Student: The target is a DUF2442 domain-containing protein from Pseudomonas.

Target sequence: MISKAKIKSVKPAPGKHALQVEFVNGKRYDVDLREHVRQFPALKPLEDLSLFATAQLGEWGFDVSWGDEIELAAVTLHRLALEQAGEVMPS

Starting antibody Fv: VH: QVQLQESGPGLVKPSETLSLTCTVSGFLDGDSGIHWVRQAPGKGLEWLGVIYLILIKAYNTPFTSRLTISVDTSKNQFSLKLSSVTAADTAVYYCAREDLDYIDHWGQGTLVTVSS VL: EIVLTQSPDFQSVTPKEKVTITCRASQSVGDDLHWYQQKPDQSPKLLIKHASESMSGIPSRFSGSGSGTDFTLTINSLEAEDAATYYCQQWYTSPLTFGQGTKLEIK

In silico complex, binder last:
């Protein structure tokens, strides 16, 4: 559900293509985006870690953006967080 | 068989919002992306942006303040909204499907004219 | 932004001649370069992906070569239906960009 995926805070992990994400339910995850940055040309500018470090939480907590050009939905981050942690998606 | 069809009004007044829909038939998966490309009459191709079904978006820099690309995944319908249009936005607008790392299908295009 | 510069902008050619179109990128794109054909009033059609890989159904007279910054599309024996505008496109990084186009006309 969208409300379960709402992000309370996001912080780029120092020196790597990962985000430290806290969801509004208080759970925190390290989300690895290295594979996505390599796979999607839309994300390839983020190979530059200085640009990756500019990640900002959207005003309503439903996306993360890099500048005005690149956006990633909170629901996608939530799914990746659970998958990478080996957790079952809530139905 | 993948098919893409652009639809929307052919005429838009200056300062208003241009709204287009791309309806995609055929298979799409999470790695699939829909690109928007436009071509002013007699000019070259200009990439506007992309949205992937996993809800990754990217926009070409000149359009970031005016352009929104979105998807209704339940209908395989992709939308483009371009606000505050001027005559410079007159063009044929294409939606196009990315398969893996290239565009494999284009819509037929729809001409949008911005005129008083 | 990666700028792709095509040469020539325009060429009038006799059937059966060999035609060479070049595309130069402002920085390396590896082999992430595609070639499209666009006939009047039609959508672009992908001819060559990844610099040199011909798409299914494309006549063998079309070939692509190059890597890095310098790329070539060759039409070995031009036919009348090849009159079109040709575009290169890089797929290396966002924003995706196209060359300015090369228009071929038949004499």
């Amino acid at each position: 559900m969208i409300s379960k995926a709402k992000i309370k805070s996001v912080k780029p992990a120092p020196g790597k293509h990962a985000l430290q994400v806290e969801f509004v339910n208080g759970k925190r995850y390290d989300v690895d985006l290295r594979e996505h940055v390599r796979q999607f040309p839309a994300l390839k500018p983020l190979e530059d870690l200085s640009l990756f470090a500019t990640a900002q939480l959207g005003e309503w907590g439903f996306d993360v953006s890099w500048g005005d050009e690149i956006e990633l939905a909170a629901v996608t981050l939530h799914r990746l967080a659970l998958e990478q942690a080996g957790e079952v998606m809530p139905s | 068989q993948v098919q893409l069809q652009e639809s929307g009004p052919g005429l838009v007044k200056p300062s208003e919002t241009l709204s287009l829909t791309c309806t995609v038939s055929g298979f799409l998966d999470g790695d699939s992306g829909i690109h928007w490309v436009r071509q002013a009459p007699g000019k070259g191709l200009e990439w506007l942006g992309v949205i992937y079904l996993i809800l990754i978006k990217a926009y070409n820099t000149p359009f970031t303040s005016r352009l929104t690309i979105s998807v209704d995944t339940s209908k395989n319908q992709f939308s483009l909204k371009l606000s505050s249009v001027t005559a410079a936005d007159t063009a044929v607008y294409y939606c196009a499907r990315e398969d893996l790392d290239y565009i494999d299908h284009w819509g037929q295009g729809t001409l949008v004219t911005v005129s008083s | 932004e990666i700028v792709l510069t095509q040469s020539p902008d325009f060429q009038s050619v006799t059937p059966k001649e060999k035609v060479t179109i070049t595309c130069r990128a402002s920085q390396s794109v590896g082999d992430d370069l595609h070639w499209y054909q666009q006939k009047p009033d039609q959508s672009p059609k992908l001819l060559i992906k990844h610099a040199s890989e011909s798409m299914s159904g494309i006549p063998s007279r079309f070939s692509g070569s190059g890597s890095g910054t310098d790329f070539t599309l060759t039409i070995n024996s031009l036919e009348a239906e090849d009159a079109a505008t040709y575009y290169c496109q890089q797929w290396y990084t966002s924003p995706l960009t196209f060359g300015q186009g090369t228009k071929l006309e038949i004499k």

All structures and binding outcomes here are computed predictions, not measurements.

Numbering sequentially along each chain, the first mutant combines heavy Asp31→Leu with light Met55→Val. The aspartate hydrogen-bonds to target Gln39, while the methionine has no steady contact. What happens?

Tutor: Predicted binding is about the same, so the starting design stays. Heavy Leu31 rests against target Phe40, and light Val55 makes no lasting contact. The new hydrophobic contact may offset the lost hydrogen bond.

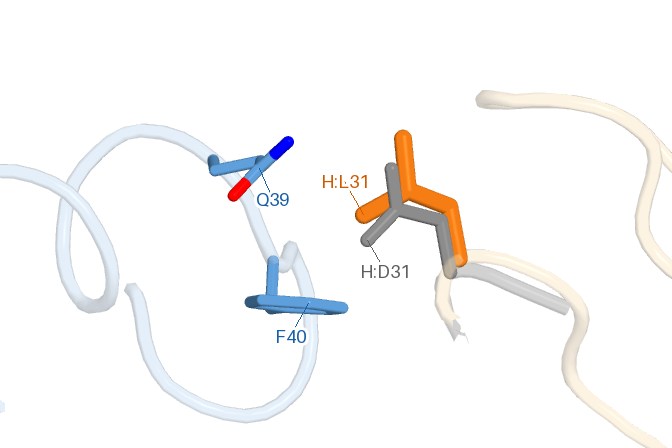
Heavy Asp31→Leu beside target Gln39 and Phe40, with the old side chain gray, the new one orange and target residues blue. Only one of the repeated predictions is pictured each time, with dashes for its possible hydrogen bonds; the text counts only contacts that most of the models share.

Student: Light Trp91 lies against target Pro41. What does Trp91→Gly do?

Tutor: The predicted effect is large and positive, making this the best design so far. Glycine only grazes Pro41, while light Ser94 gains a hydrogen bond to the backbone of target Ala42 and loses contact with target Pro45. Perhaps tryptophan fits awkwardly here, and glycine lets the loop settle differently.

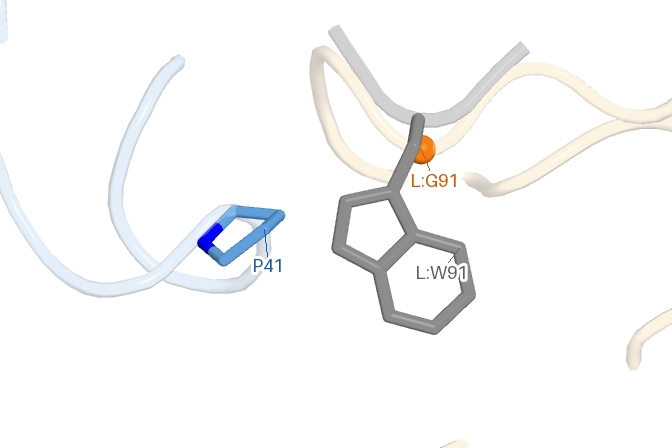
Light Trp91→Gly beside target Pro41.

Student: On that design, what about light Gly91→Ile with heavy Ile54→Val? The glycine skims target Pro41, and heavy Ile54 touches target Phe40 and makes a backbone hydrogen bond to target Thr76.

Tutor: This mutant scores below the best design so far and is dropped. Valine keeps both contacts. Light Ile91 presses on Pro41, and light Ser94 trades its new hydrogen bond back for target Pro45. The loop may be returning to its earlier arrangement, though either substitution could be responsible for the decline.

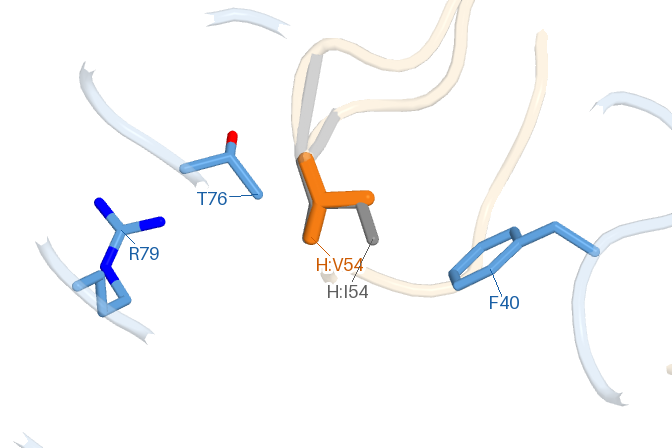
Heavy Ile54→Val near target Phe40, Thr76 and Arg79.

Student: And heavy Gly30→Leu with light Asp32→Ser? Neither original residue steadily touches the target.

Tutor: Predicted binding is stronger, and both substitutions are carried forward. Neither new residue has a steady target contact, so the contacts do not explain the gain or show which one matters.

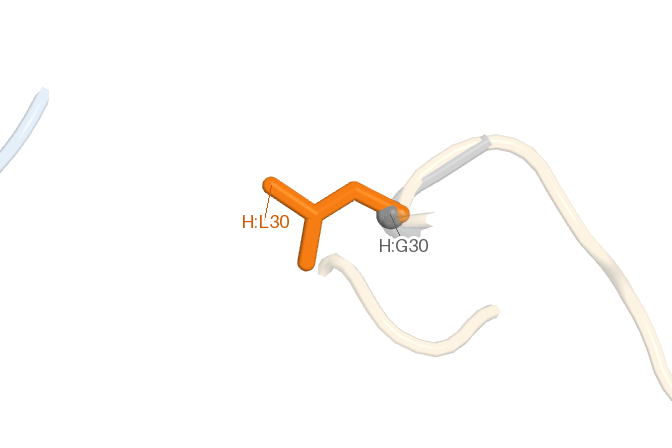
Heavy Gly30→Leu, with no target residue close enough to be drawn.

Student: Next come light Gly91→Tyr and light Ser94→Val. Gly91 brushes target Pro41. Ser94 bonds backbone to backbone with Pro41, touches target Ala42 and hydrogen-bonds to its backbone. How does the pair fare?

Tutor: It scores about level and is not kept. Tyr91 meets Pro41, and Val94 touches target Ala42 and Pro45 but makes neither hydrogen bond. Heavy Lys57 also stops leaning on target Glu71. Added nonpolar contact may balance these losses, so a large residue at light 91 seems tolerable in some surroundings.

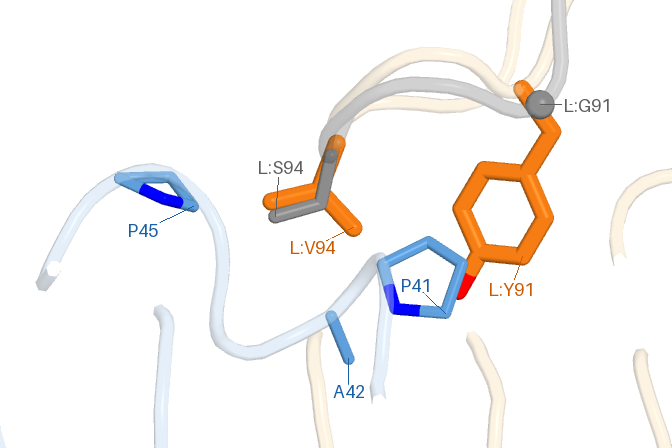
Light Ser94→Val and Gly91→Tyr near target Pro41, Ala42 and Pro45.

Student: Heavy Ala58 sits against target Ala42. What follows from Ala58→Lys?

Tutor: Predicted binding is much weaker, so alanine stays. Lysine reaches target Ala42, Glu69 and Ile70. Heavy Lys57 gains a salt bridge to target Glu71, and heavy Thr61 and Glu98 settle against target Glu69 and Pro41, respectively. These additions do not explain the drop; a long, charged side chain probably crowds a space suited to a methyl group.

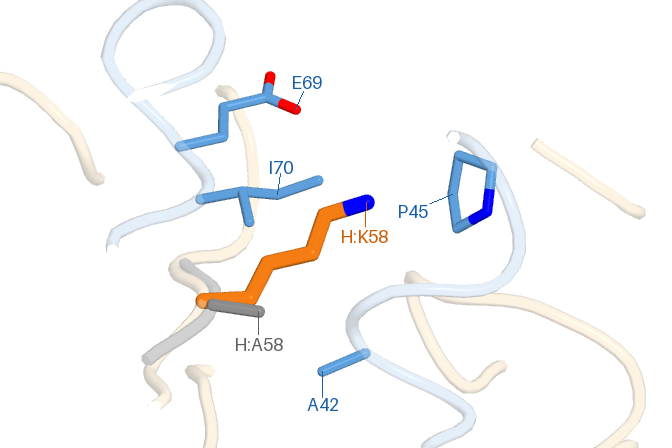
Heavy Ala58→Lys among target Ala42, Pro45, Glu69 and Ile70.

Student: What about heavy Glu98→Ser, where the glutamate only just reaches target Pro41?

Tutor: It is superior by the score and becomes the best design so far. Serine has no steady target contact, but heavy Leu100 now meets target Phe40, while heavy Asp31 loses its hydrogen bond to target Gln39. Removing a charge beside a nonpolar patch may help the loop approach it.

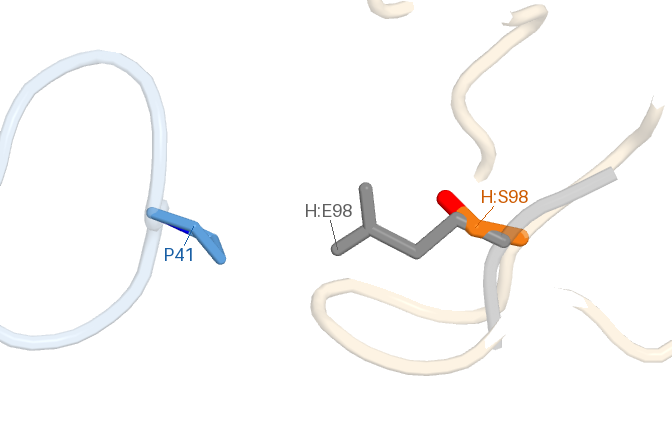
Heavy Glu98→Ser near target Pro41.

Student: Heavy Tyr52 contacts target Phe40 and Ala42. How does Tyr52→Ile compare?

Tutor: The predicted effect is negative, and tyrosine is retained. Isoleucine keeps Phe40 but misses Ala42, and heavy Ile54 loses its packing against target Thr76, although heavy Asp31 now engages target Gln39 and Phe40. The flat ring likely spans this surface better than a shorter, branched side chain.

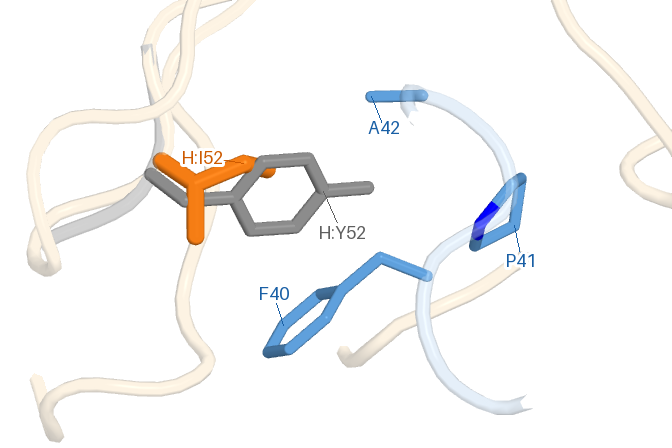
Heavy Tyr52→Ile beside target Phe40, Pro41 and Ala42.

Student: Heavy Leu55 touches target Ala73, and their backbones share a hydrogen bond. What does Leu55→Gly do?

Tutor: Predicted binding hardly changes, and leucine stays. The backbone bond survives, while the packing against Ala73 disappears, as does that of heavy Ile54 against target Thr76. This suggests the backbone does most of the work at this position.

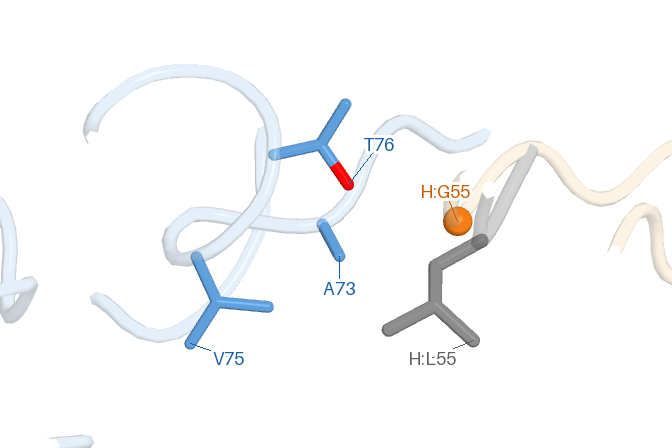
Heavy Leu55→Gly near target Ala73, Val75 and Thr76.

Student: Heavy Tyr59 pairs its backbone with that of target Glu69. And Tyr59→Lys?

Tutor: The predicted effect is roughly neutral, so it is not adopted. Lysine keeps the backbone bond but forms no salt bridge with the nearby acidic residues, which may be why its charge adds nothing evident.

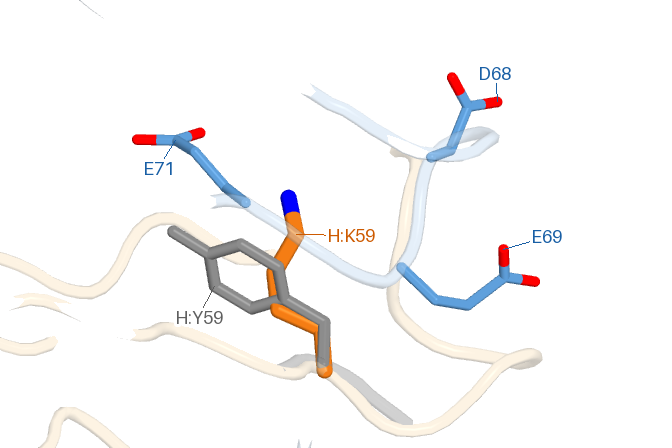
Heavy Tyr59→Lys near target Asp68, Glu69 and Glu71.

Student: Back at heavy Tyr52, against target Phe40 and Ala42, what happens with Tyr52→Trp?

Tutor: It scores far below the best design so far and is discarded. Tryptophan keeps both contacts and adds target Pro41, which light Leu96 now also touches. The larger ring may strain the fit, or the tyrosine hydroxyl may be missed; the contacts alone do not settle it.

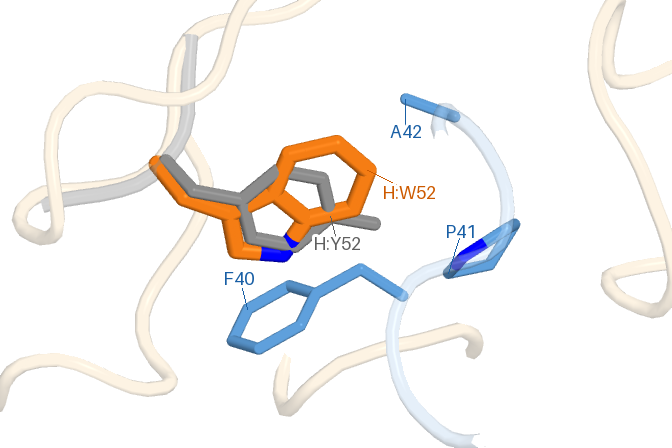
Heavy Tyr52→Trp beside target Phe40, Pro41 and Ala42.

Student: Heavy Asp101 makes glancing contact with target Pro41. What about Asp101→Gly?

Tutor: The two designs score about alike, and aspartate remains. Glycine's contact is just as faint, so this side chain seems to contribute little.

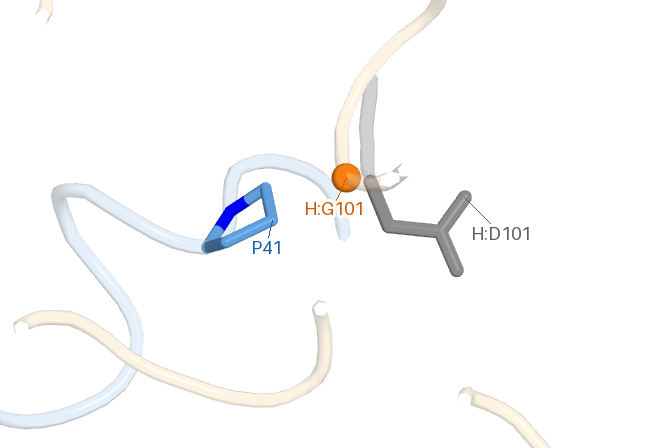
Heavy Asp101→Gly near target Pro41.

Student: Take heavy Tyr59→Leu with light Tyr92→Trp. The first tyrosine has its backbone bond to target Glu69, and the second lies along target Lys44. What is the result?

Tutor: Predicted binding is essentially unchanged, and neither is kept. Both contacts persist, plausibly because leucine offers the same backbone and tryptophan another flat face for the lysine's hydrocarbon stretch.

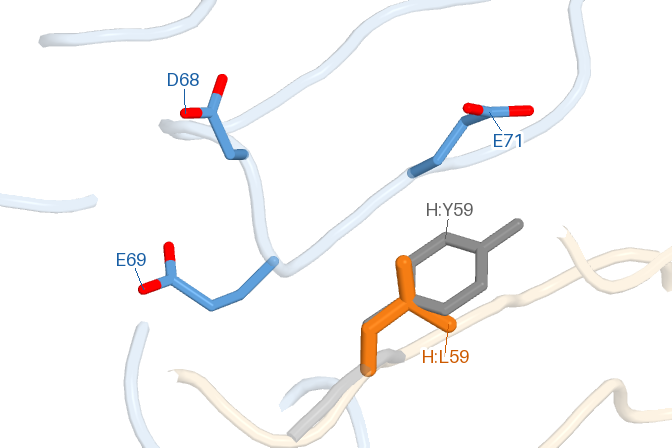
Heavy Tyr59→Leu near target Asp68, Glu69 and Glu71.

Student: How does light Ser94→Ile fare, given the serine's hydrogen bonds to target Pro41 and Ala42 and its packing against the latter?

Tutor: It is about even by the score, so serine stays. Isoleucine keeps the backbone bond to Pro41, loses the bond to Ala42, and nestles against target Ala42, Pro45 and Ile70. Wider hydrophobic contact may replace the polar one.

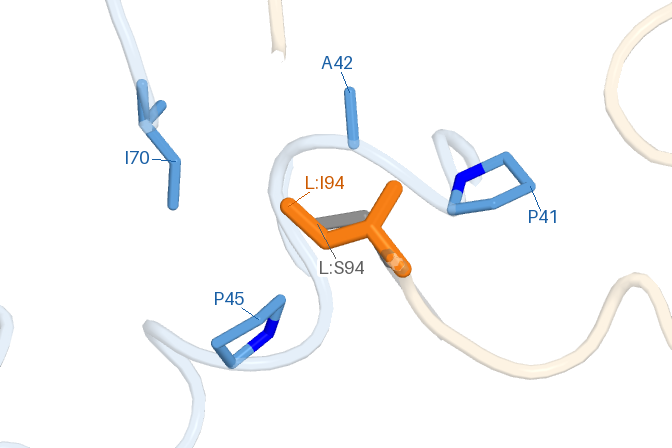
Light Ser94→Ile among target Pro41, Ala42, Pro45 and Ile70.

Student: And light Tyr92→Phe, where the tyrosine rests on target Lys44?

Tutor: There is no clear predicted effect, and tyrosine is retained. Phenylalanine makes the same contact, suggesting the hydroxyl is dispensable.

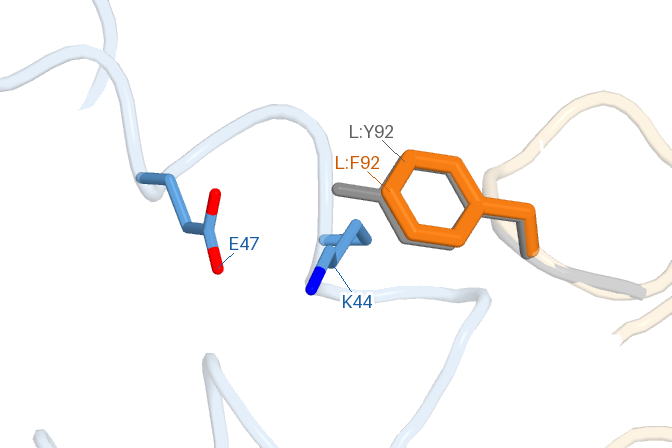
Light Tyr92→Phe near target Lys44 and Glu47.

Student: Which design is best overall?

Tutor: The one carrying heavy Gly30→Leu and Glu98→Ser with light Asp32→Ser and Trp91→Gly. It scores far above the start, and its interface is predicted with confidence.

Its sequence: VH: QVQLQESGPGLVKPSETLSLTCTVSGFLDLDSGIHWVRQAPGKGLEWLGVIYLILIKAYNTPFTSRLTISVDTSKNQFSLKLSSVTAADTAVYYCARSDLDYIDHWGQGTLVTVSS VL: EIVLTQSPDFQSVTPKEKVTITCRASQSVGDSLHWYQQKPDQSPKLLIKHASESMSGIPSRFSGSGSGTDFTLTINSLEAEDAATYYCQQGYTSPLTFGQGTKLEIK

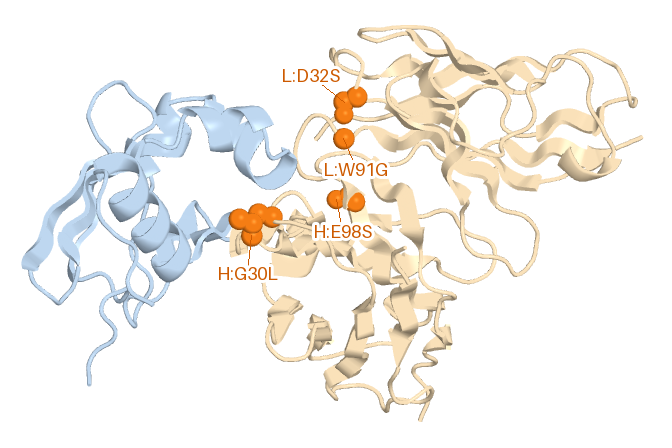
The whole final complex, with the target pale blue, the binder pale orange and side chains that differ from the start as orange spheres.

Student: What does this target want from a binder?

Tutor: The predictions favor backbone pairing along its strand, with heavy 55, 57 and 59 bonding to target Ala73, Glu71 and Glu69. Side chains at heavy 55 and 59 can vary. Heavy Thr61 and Thr64 add contacts around target Asp68 and Glu69.

They also favor closely fitted, mostly nonpolar cover over target Phe40 to Leu43, supplied by heavy Tyr52, Ile54, Ile56, Ala58 and Leu100. Tyrosine does best of the residues tried at heavy 52, small alanine at heavy 58, and small, neutral serine at nearby heavy 98.

On the light chain, they favor glycine at 91, accept tyrosine, phenylalanine or tryptophan at 92 against target Lys44, and allow either hydrogen-bonding serine or hydrophobic isoleucine at 94.

They disfavor tryptophan or isoleucine at heavy 52, lysine at heavy 58, glutamate at heavy 98 and tryptophan at light 91. Around target Pro41 and Ala42, extra contacts are no guarantee of stronger predicted binding.